# A minibinder against a galectin loop

The binder covers a loop-built surface of a galectin from Homininae, where aromatic and aliphatic side chains lie between glutamates and backbone groups are open to hydrogen bonding.

Target sequence: LSFLLSNPDLPFKIVPYKLPVSLSVGSCVIIKGTPIDSSINEPQLQVDFYTEMNEDSEIAFHLRVHLGRRVVMNSREFGIWMLEENLHYVPFEDGKPFDLRIYVCHNEYEVKVNGEYIYAFVHRIPPSYVKMIQVWRDVSLDSVLVNNGRR

Starting minibinder, 93 residues: DDDDDDDDDEYRERLRRVLRTVVEQYTEFLDRFARRNPEQREKVRRFKRLLKRLFRRGDFPRLLELLREFGEHPDDDNHPALERLMDRAIEED

Folding the sequences together gives this model.
Amino acid sequence: LSFLLSNPDLPFKIVPYKLPVSLSVGSCVIIKGTPIDSSINEPQLQVDFYTEMNEDSEIAFHLRVHLGRRVVMNSREFGIWMLEENLHYVPFEDGKPFDLRIYVCHNEYEVKVNGEYIYAFVHRIPPSYVKMIQVWRDVSLDSVLVNNGRR
Amino acid sequence: DDDDDDDDDEYRERLRRVLRTVVEQYTEFLDRFARRNPEQREKVRRFKRLLKRLFRRGDFPRLLELLREFGEHPDDDNHPALERLMDRAIEED
């Protein structure tokens, strides 16, 4: 029990959470957390794949969950938000842990939540340009891991 | 003789194609805004015409500047910021 209290890897991550990454075809981004209602407004969860280590850089893949309403996916290119892609199936619930997996495939990001495929987002910016992942908003974040598929 | 195997030509055409669709998306938002705010209808019409003109003329630097000020999720009721953007853009035109 005491060794758990001294473990620098606490059971949650401070949000907003930024993780430097390197992605290629075969990589999988694994995000585990629990949505929380800490907002006066609609609760949201957001994941951004940035091309630089700063929040002003291009966003290769933006995923924003409006709990109870929709999942919005987009990119930010040339400093502007591009074509919005919407999913009106929201597989996230307030207070329920989720396992979000984003697989980097040749032509798209394949998005799975709790083992269920929910969407394929066709690449707009090559995944190899992604340098940072940020997870933020109304979420209690357990972990963000990148499995690069090496064998 | 036009040399069209240049990567810059392909990039420019891809950008133009994407911007056409992005401008259409923004004009659809502006139409919804005008329906909710009938008193702004003429201002919206002038602003939409400006965006479309900039696209047709290929003035992408100015078009991008204006689109950057929109921000994400134009479905918000961020009414005063949009009005100020339109006012400035029309005035500067």
């Amino acid at each position: 029990l005491s060794f758990l209290l001294s473990n620098p890897d606490l059971p949650f991550k401070i949000v907003p959470y930024k993780l430097p990454v390197s992605l290629s075809v075969g990589s999988c981004v694994i995000i585990k957390g629990t949505p929380i209602d800490s907002s006066i407004n609609e609760p949201q969860l957001q994941v951004d794949f940035y091309t630089e280590m700063n929040e002003d850089s291009e966003i290769a893949f933006h995923l924003r969950v409006h709990l109870g309403r929709r999942v919005v996916m987009n990119s930010r290119e040339f400093g502007i938000w591009m074509l919005e892609e919407n999913l009106h199936y929201v597989p996230f619930e307030d207070g329920k842990p989720f396992d979000l997996r984003i697989y980097v495939c040749h032509n798209e990001y394949e998005v799975k939540v709790n083992g269920e495929y929910i969407y394929a987002f066709v690449h707009r910016i090559p995944p190899s340009y992604v340098k940072m992942i940020q997870v933020w908003r109304d979420v209690s974040l357990d972990s963000v891991l990148v499995n690069n598929g090496r064998r | 003789d036009d040399d069209d195997d240049d990567d810059d030509d392909e990039y420019r055409e891809r950008l133009r194609r994407v911007l056409r669709t992005v401008v259409e998306q923004y004009t659809e938002f502006l139409d919804r805004f005008a329906r909710r705010n009938p008193e702004q209808r003429e201002k919206v019409r002038r602003f939409k015409r400006l965006l479309k003109r900039l696209f047709r003329r290929g003035d992408f630097p100015r078009l991008l500047e204006l689109l950057r000020e929109f921000g994400e999720h134009p479905d918000d009721d961020n009414h005063p910021a949009l009005e100020r953007l339109m006012d400035r853009a029309i005035e500067e035109d």

All structures are predicted, and every outcome comes from comparing computed interface scores, not from measurement.

On the binder's helix 1, Tyr11 and Leu15 rest against target Phe78, Arg14 pairs with target Glu77, Val18 and Val22 cover target Met82, and Gln25 and Tyr26 hydrogen-bond to the target backbone. On helix 3, Leu64 and Leu67 meet target Ile80, Arg68 bonds to the backbone of target Phe78, and Glu72 reaches target His62, Arg64 and Trp81.

Mutations are always in the binder, and each trial modifies the incumbent, the best design so far.

## The helices along the target loop

Trial 1 introduces Leu19Phe and Val22Lys, and ranks far worse than the start. Binder Leu19 only grazes target Ile80, while Val22 lies against target Met82. The variant cannot be placed with confidence, plausibly because a long, charged lysine suits this nonpolar spot poorly, though the phenylalanine's bulk may also matter.

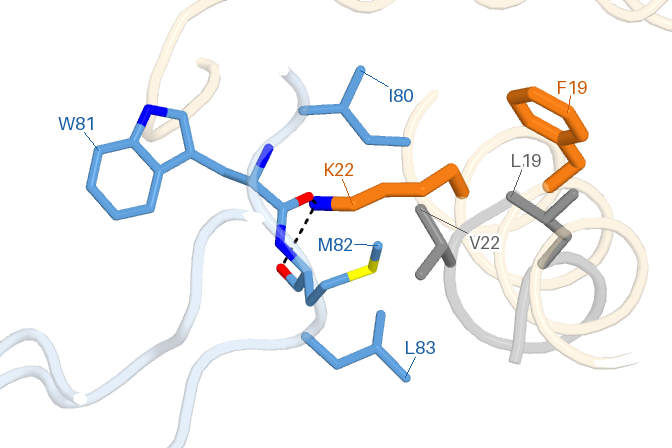
Val22Lys and Leu19Phe near target Ile80, Trp81, Met82 and Leu83, with old side chains gray, new ones orange and target residues blue. In every panel, a dashed line is a polar contact in that particular model; some don't hold up in repeat predictions, and the text doesn't count them.

Trial 2, with Leu15Met, Leu19Thr and Tyr26Ile, is heavily disfavored by the calculation. No reliable complex emerges. Isoleucine lacks the hydroxyl that lets binder Tyr26 bond to the backbone of target Trp81, and the leucines near target Phe78 and Ile80 change too, so the cause may be shared.

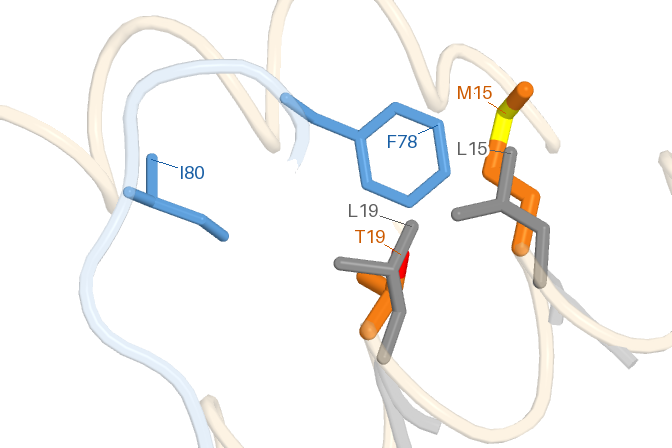
Leu15Met and Leu19Thr, overlaid on the incumbent's pose, beside target Phe78 and Ile80.

Arg14Met, Leu67Gln and Arg68Ile make trial 3 far inferior by the score. They remove the groups that pair with target Glu77 and bond to the target Phe78 backbone, and put a polar amide where leucine meets target Ile80. The binder's position becomes uncertain, leaving the new contacts unknown.

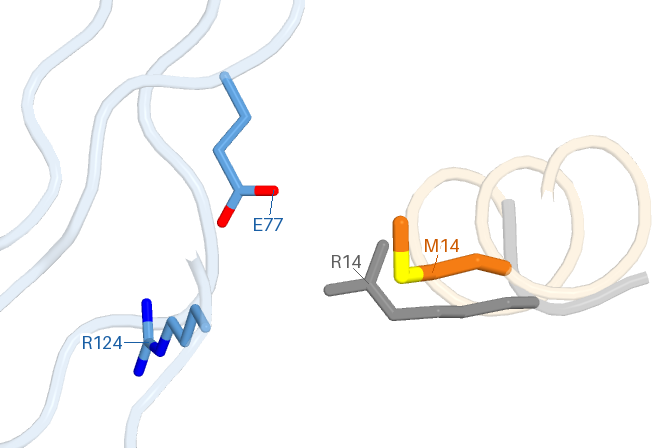
Arg14Met, overlaid on the incumbent's pose, with target Glu77 and Arg124.

Trial 4 combines Gln25Ile, Arg36Glu and Asp75His, and ranks better. Binder Ile25 gives up glutamine's bonds to the backbone of target Met82 and Glu84 but stays against target Leu83, a natural partner for a nonpolar side chain. In a binder loop, His75 bonds to target Glu84, whereas aspartate only brushes target Arg70. Binder position 36 has no steady contact either way. No mutation is isolated, and all three pass into the new incumbent.

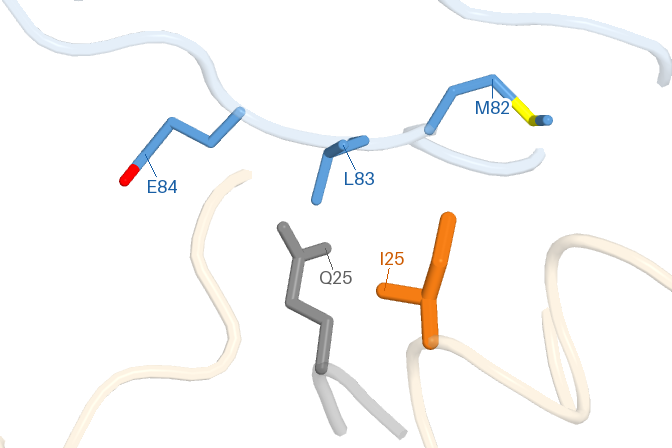
Gln25Ile beside target Met82, Leu83 and Glu84.

## Around target Phe78

With Leu15Tyr and Val18Ile, trial 5 is expected to be a much weaker binder. The incumbent's Leu15 and Val18 both touch target Phe78, and the valine also meets target Glu77 and Met82. Enlarging both may crowd this cluster, but there is no dependable model of the complex to confirm it.

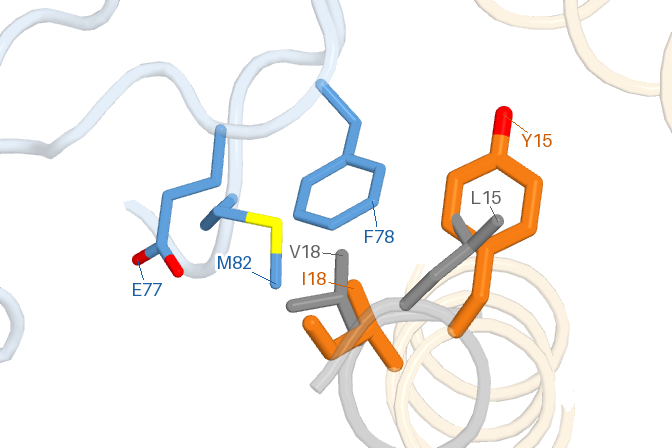
Val18Ile and Leu15Tyr with target Glu77, Phe78 and Met82.

Trial 6 makes Tyr11Ile and Tyr26Ser, and predicted binding is sharply reduced. Binder Ile11 scarcely reaches target Phe78, and Ser26 loses tyrosine's contact with target Ile80 and its bond to the Trp81 backbone. Both replacements seem too short. Helix 3 also loosens, with Leu67 leaving target Ile80 and Glu72 losing its bonds to target His62 and Arg64.

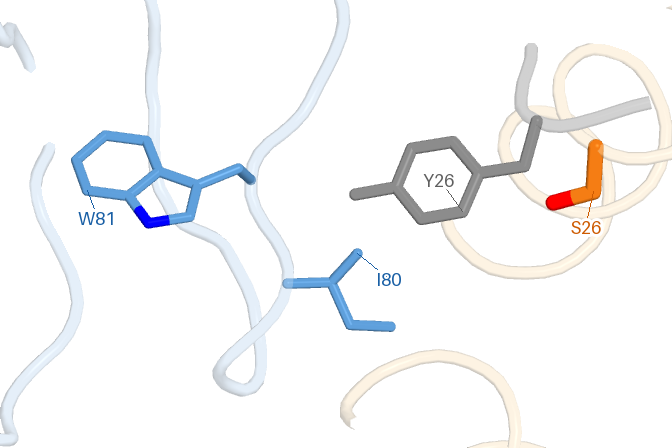
Tyr26Ser beside target Ile80 and Trp81.

Tyr11Leu and Arg14Asn, in trial 7, rank far worse. The original residues both lie against target Phe78, and the arginine forms salt bridges with target Glu58 and Glu77. Neither replacement keeps a steady contact, suggesting that reach and positive charge matter here. Binder Thr21 also leaves target Met82, and a new contact between binder His73 and target Arg64 does not compensate.

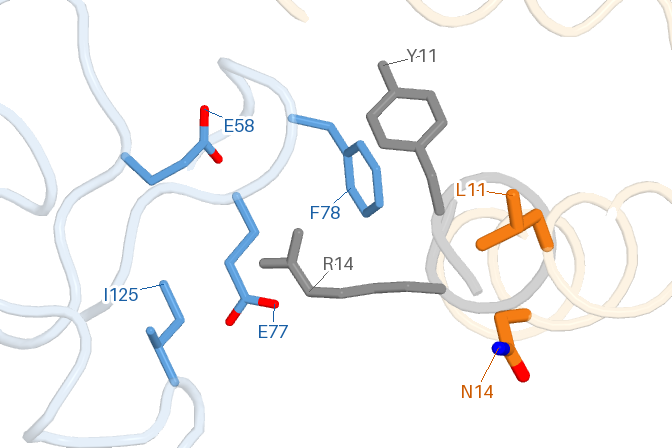
Arg14Asn and Tyr11Leu with target Glu58, Glu77, Phe78 and Ile125.

## Helix 3 and its neighbors

Trial 8 brings Ile25Leu, Leu64Ala and Glu72Arg, and is inferior by the score. Binder Leu25 still meets target Leu83, but Ala64 nearly loses target Ile80. Arg72 keeps none of glutamate's contacts with target His62, Arg64 and Trp81. Thinner packing and repulsion from the target arginine are both plausible causes.

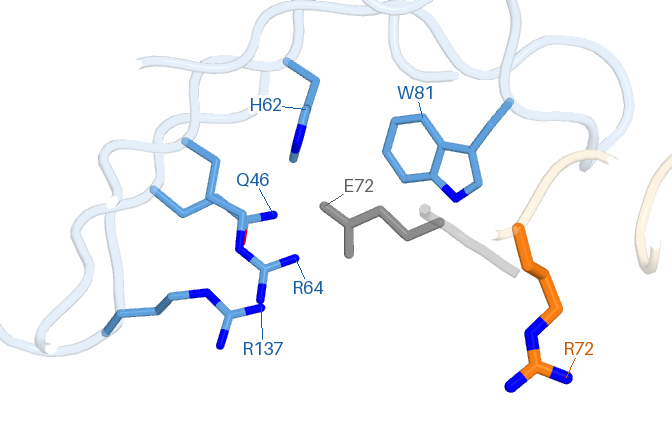
Glu72Arg with target Gln46, His62, Arg64, Trp81 and Arg137.

In trial 9, Leu15Val and Arg68Gln greatly reduce predicted binding. The binder finds no convincing placement. Both side chains are shorter, which may disturb the leucine's packing against target Phe78 and the arginine's bond to that residue's backbone.

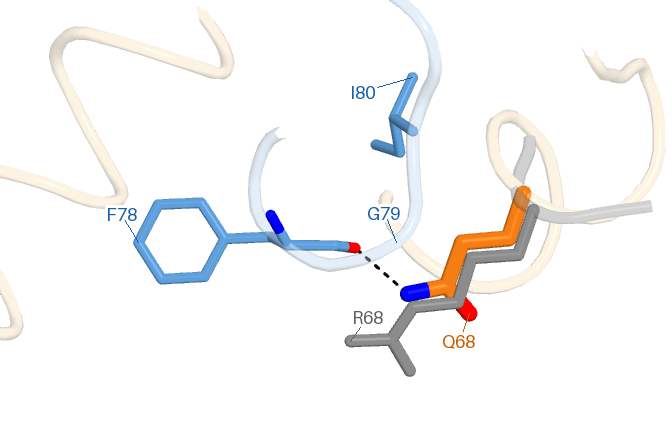
Arg68Gln beside target Phe78, Gly79 and Ile80.

Trial 10 pairs Leu15Ile with Leu67Asn and is strongly disfavored. The incumbent's leucines cover target Phe78 and Ile80 respectively, while the variant's arrangement is unresolved. Polar asparagine is probably a poor partner for target Ile80, and isoleucine's different branching may add to the cost.

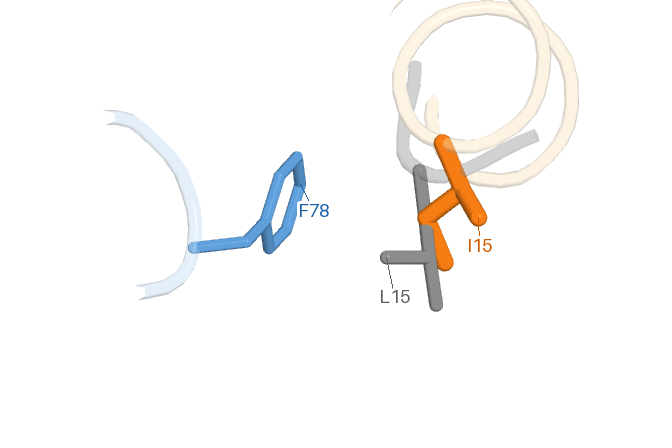
Leu15Ile beside target Phe78.

Leu64Met, Arg68Phe and Glu72Ser leave trial 11 ranking far worse. Helix 3 changes where it meets target Ile80, and sheds the groups that bond to the target's Phe78 backbone, His62 and Arg64. The complex is too uncertain to show which change matters most.

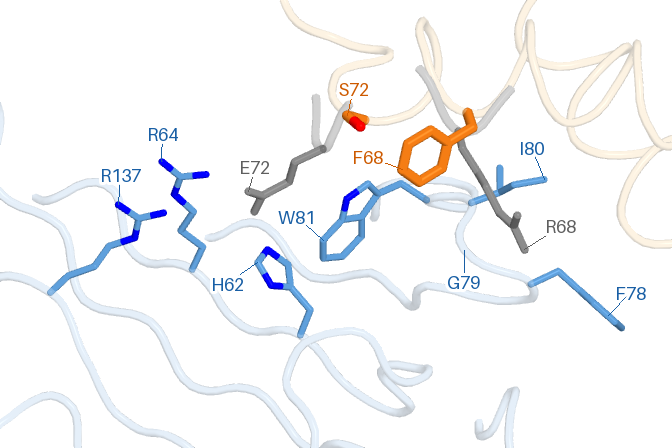
Glu72Ser and Arg68Phe with target His62, Arg64, Phe78, Gly79, Ile80 and Trp81.

## The stretch from target Phe78 to Met82

Trial 12 introduces Val22Ala and Val44Ala, and ranks far better. Binder Ala22 keeps valine's contacts with target Ile80 and Met82, and binder Ile25 now reaches that methionine too, although binder Glu72 loses its target contacts. The smaller residue may let helix 1 settle closer. Position 44, on the binder's helix 2, has no steady target contact before or after, but could act through the fold. Both mutations enter the new incumbent.

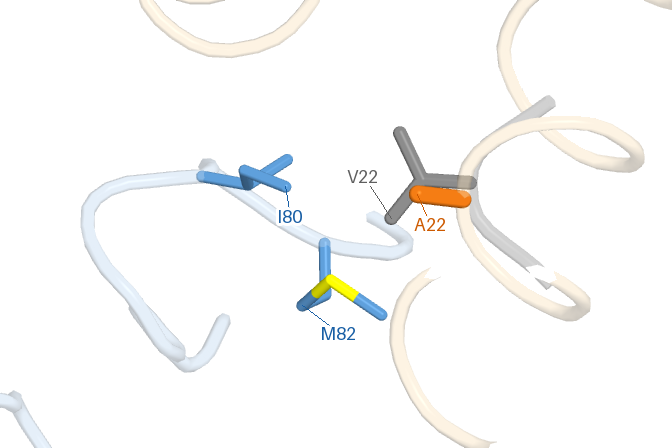
Val22Ala beside target Ile80 and Met82.

With Thr21Arg, Arg68Val and Glu72Gln in trial 13, predicted binding is essentially unchanged, and the incumbent stays. Binder Arg21 touches target Met82 as threonine does, and position 72 remains disengaged. Val68 loses the bond to the target Phe78 backbone but lies against target Gly79 and Ile80, while binder His75 bonds to target Glu84. These gains may offset the loss.

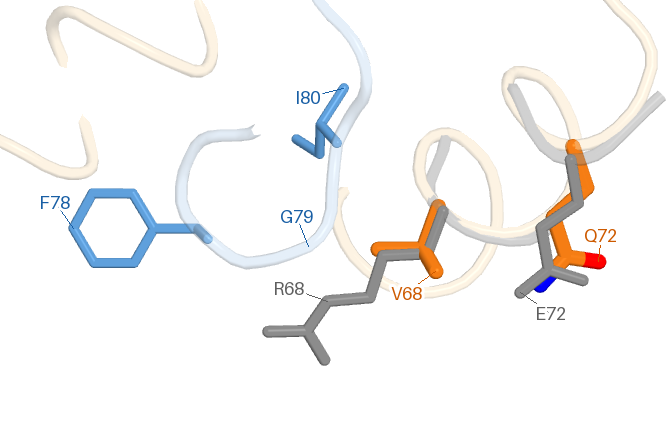
Arg68Val and Glu72Gln with target Phe78, Gly79 and Ile80.

Trial 14, carrying Tyr11Arg, Glu72Gln and Ile90Leu, ranks about level and is not kept. Binder Arg11 takes over tyrosine's contact with target Phe78, and positions 72 and 90 have no steady contact before or after. Since isoleucine and leucine at position 11 fall short of the ring, reach may matter more than aromaticity.

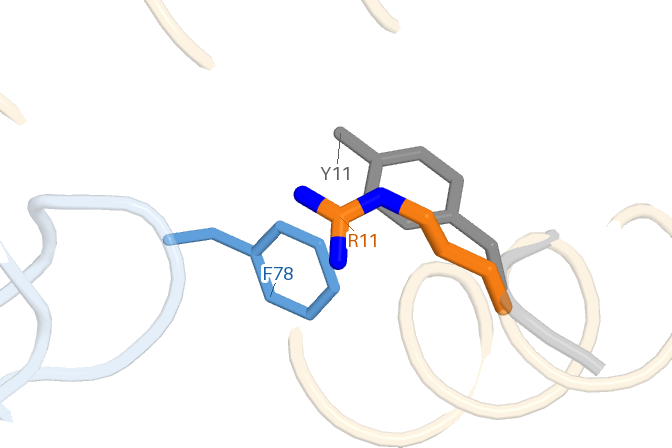
Tyr11Arg beside target Phe78.

Leu15Phe, Tyr26Asn and Arg68Ala are expected to make trial 15 a weaker binder. Binder Phe15 still meets target Phe78, but Asn26 and Ala68 lose the backbone bonds to target Trp81 and Phe78, and binder Ala22 slips off target Met82. Together these losses appear to outweigh the return of binder Glu72 to target His62 and Arg64.

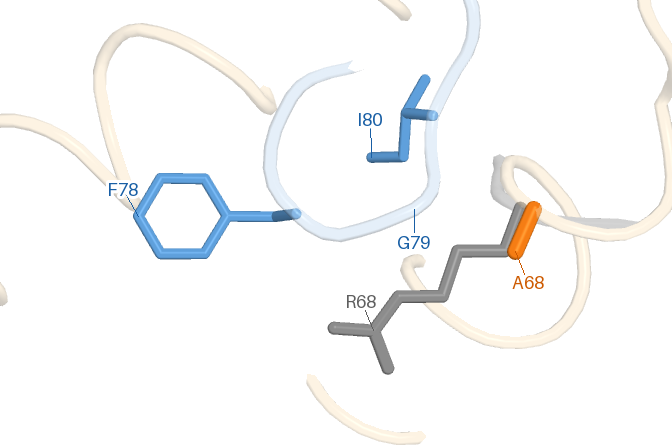
Arg68Ala beside target Phe78, Gly79 and Ile80.

## The packing face and its polar rim

Trial 16 makes Val18Ala and Ile25Val, and is disfavored by the calculation. Binder Ala18 keeps target Phe78 but loses Glu77 and Met82, while binder Val25 keeps only target Leu83. The salt bridge from binder Arg14 to target Glu77 also goes. Trimming these positions seems to leave the target methionine poorly covered.

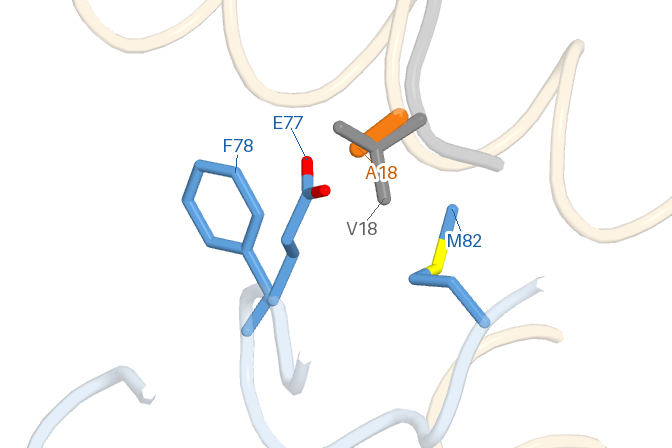
Val18Ala with target Glu77, Phe78 and Met82.

Arg68Val and Gly71Ser, in trial 17, score about the same as the incumbent, which stays. Binder Val68 keeps target Gly79 but loses the bond to the Phe78 backbone. Where glycine hardly reaches target Trp81, Ser71 bonds to its backbone and touches both it and target Ile80. Binder Leu64 also gains target Phe78, so the exchange may be roughly even.

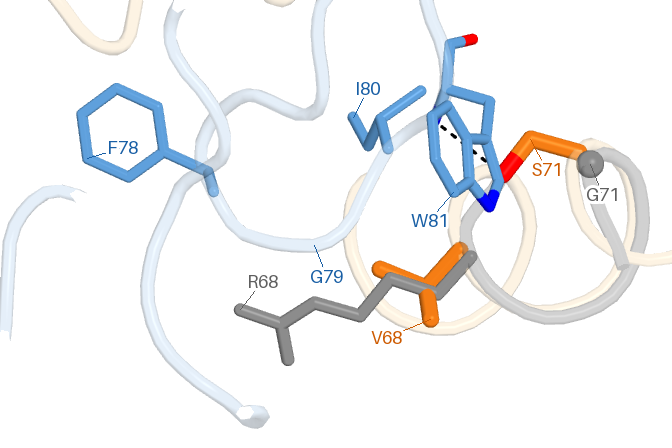
Arg68Val and Gly71Ser with target Phe78, Gly79, Ile80 and Trp81.

Trial 18 combines Arg14Gly, Leu15Ala and Leu67Ile, and ranks worse. Binder Ala15 and Ile67 retain their contacts with target Phe78 and Ile80. Gly14, however, loses the salt bridges to target Glu58 and Glu77 and may destabilize the helix. Binder Ala22 also leaves target Met82, and renewed contacts from binder Glu72 do not make up the difference.

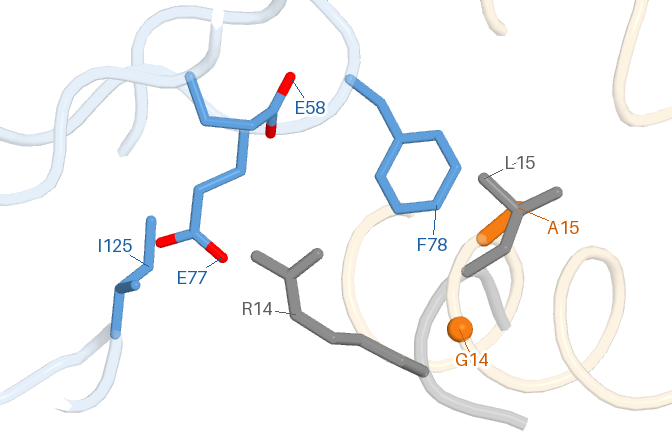
Arg14Gly and Leu15Ala with target Glu58, Glu77, Phe78 and Ile125.

## The whole interface

The best design comes from trial 12. It carries Val22Ala, Gln25Ile, Arg36Glu, Val44Ala and Asp75His, ranks far better than the start, and has a confidently predicted interface.

Final sequence: DDDDDDDDDEYRERLRRVLRTAVEIYTEFLDRFARENPEQREKARRFKRLLKRLFRRGDFPRLLELLREFGEHPHDDNHPALERLMDRAIEED

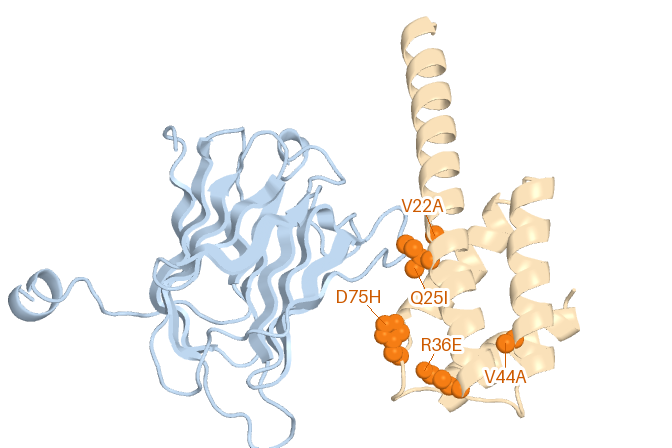
The final complex, with the target pale blue, the binder pale orange and side chains that differ from the start as orange spheres.

The predictions favor a closely fitted nonpolar face over target Phe78, Ile80, Met82 and Leu83, though each positional preference is inferred from combined mutations. On the binder, that means Leu15, Val18, a small residue at 22 and Ile25, with Thr21 alongside and leucines at 64 and 67. Around this face, they favor a long side chain at 11, Arg14 for target Glu58 and Glu77, and Tyr26 for the target Trp81 backbone. Binder position 68 accepts arginine or, in the combinations tried, valine, and the contacts of binder Glu72 appear dispensable.

The calculation disfavors designs that place charged or polar residues at binder positions 22 or 67, shorten 18 and 25 together, or replace Arg14 or Tyr26. Every variant that alters binder Leu15 also ranks worse, so leucine remains the best-supported choice against target Phe78.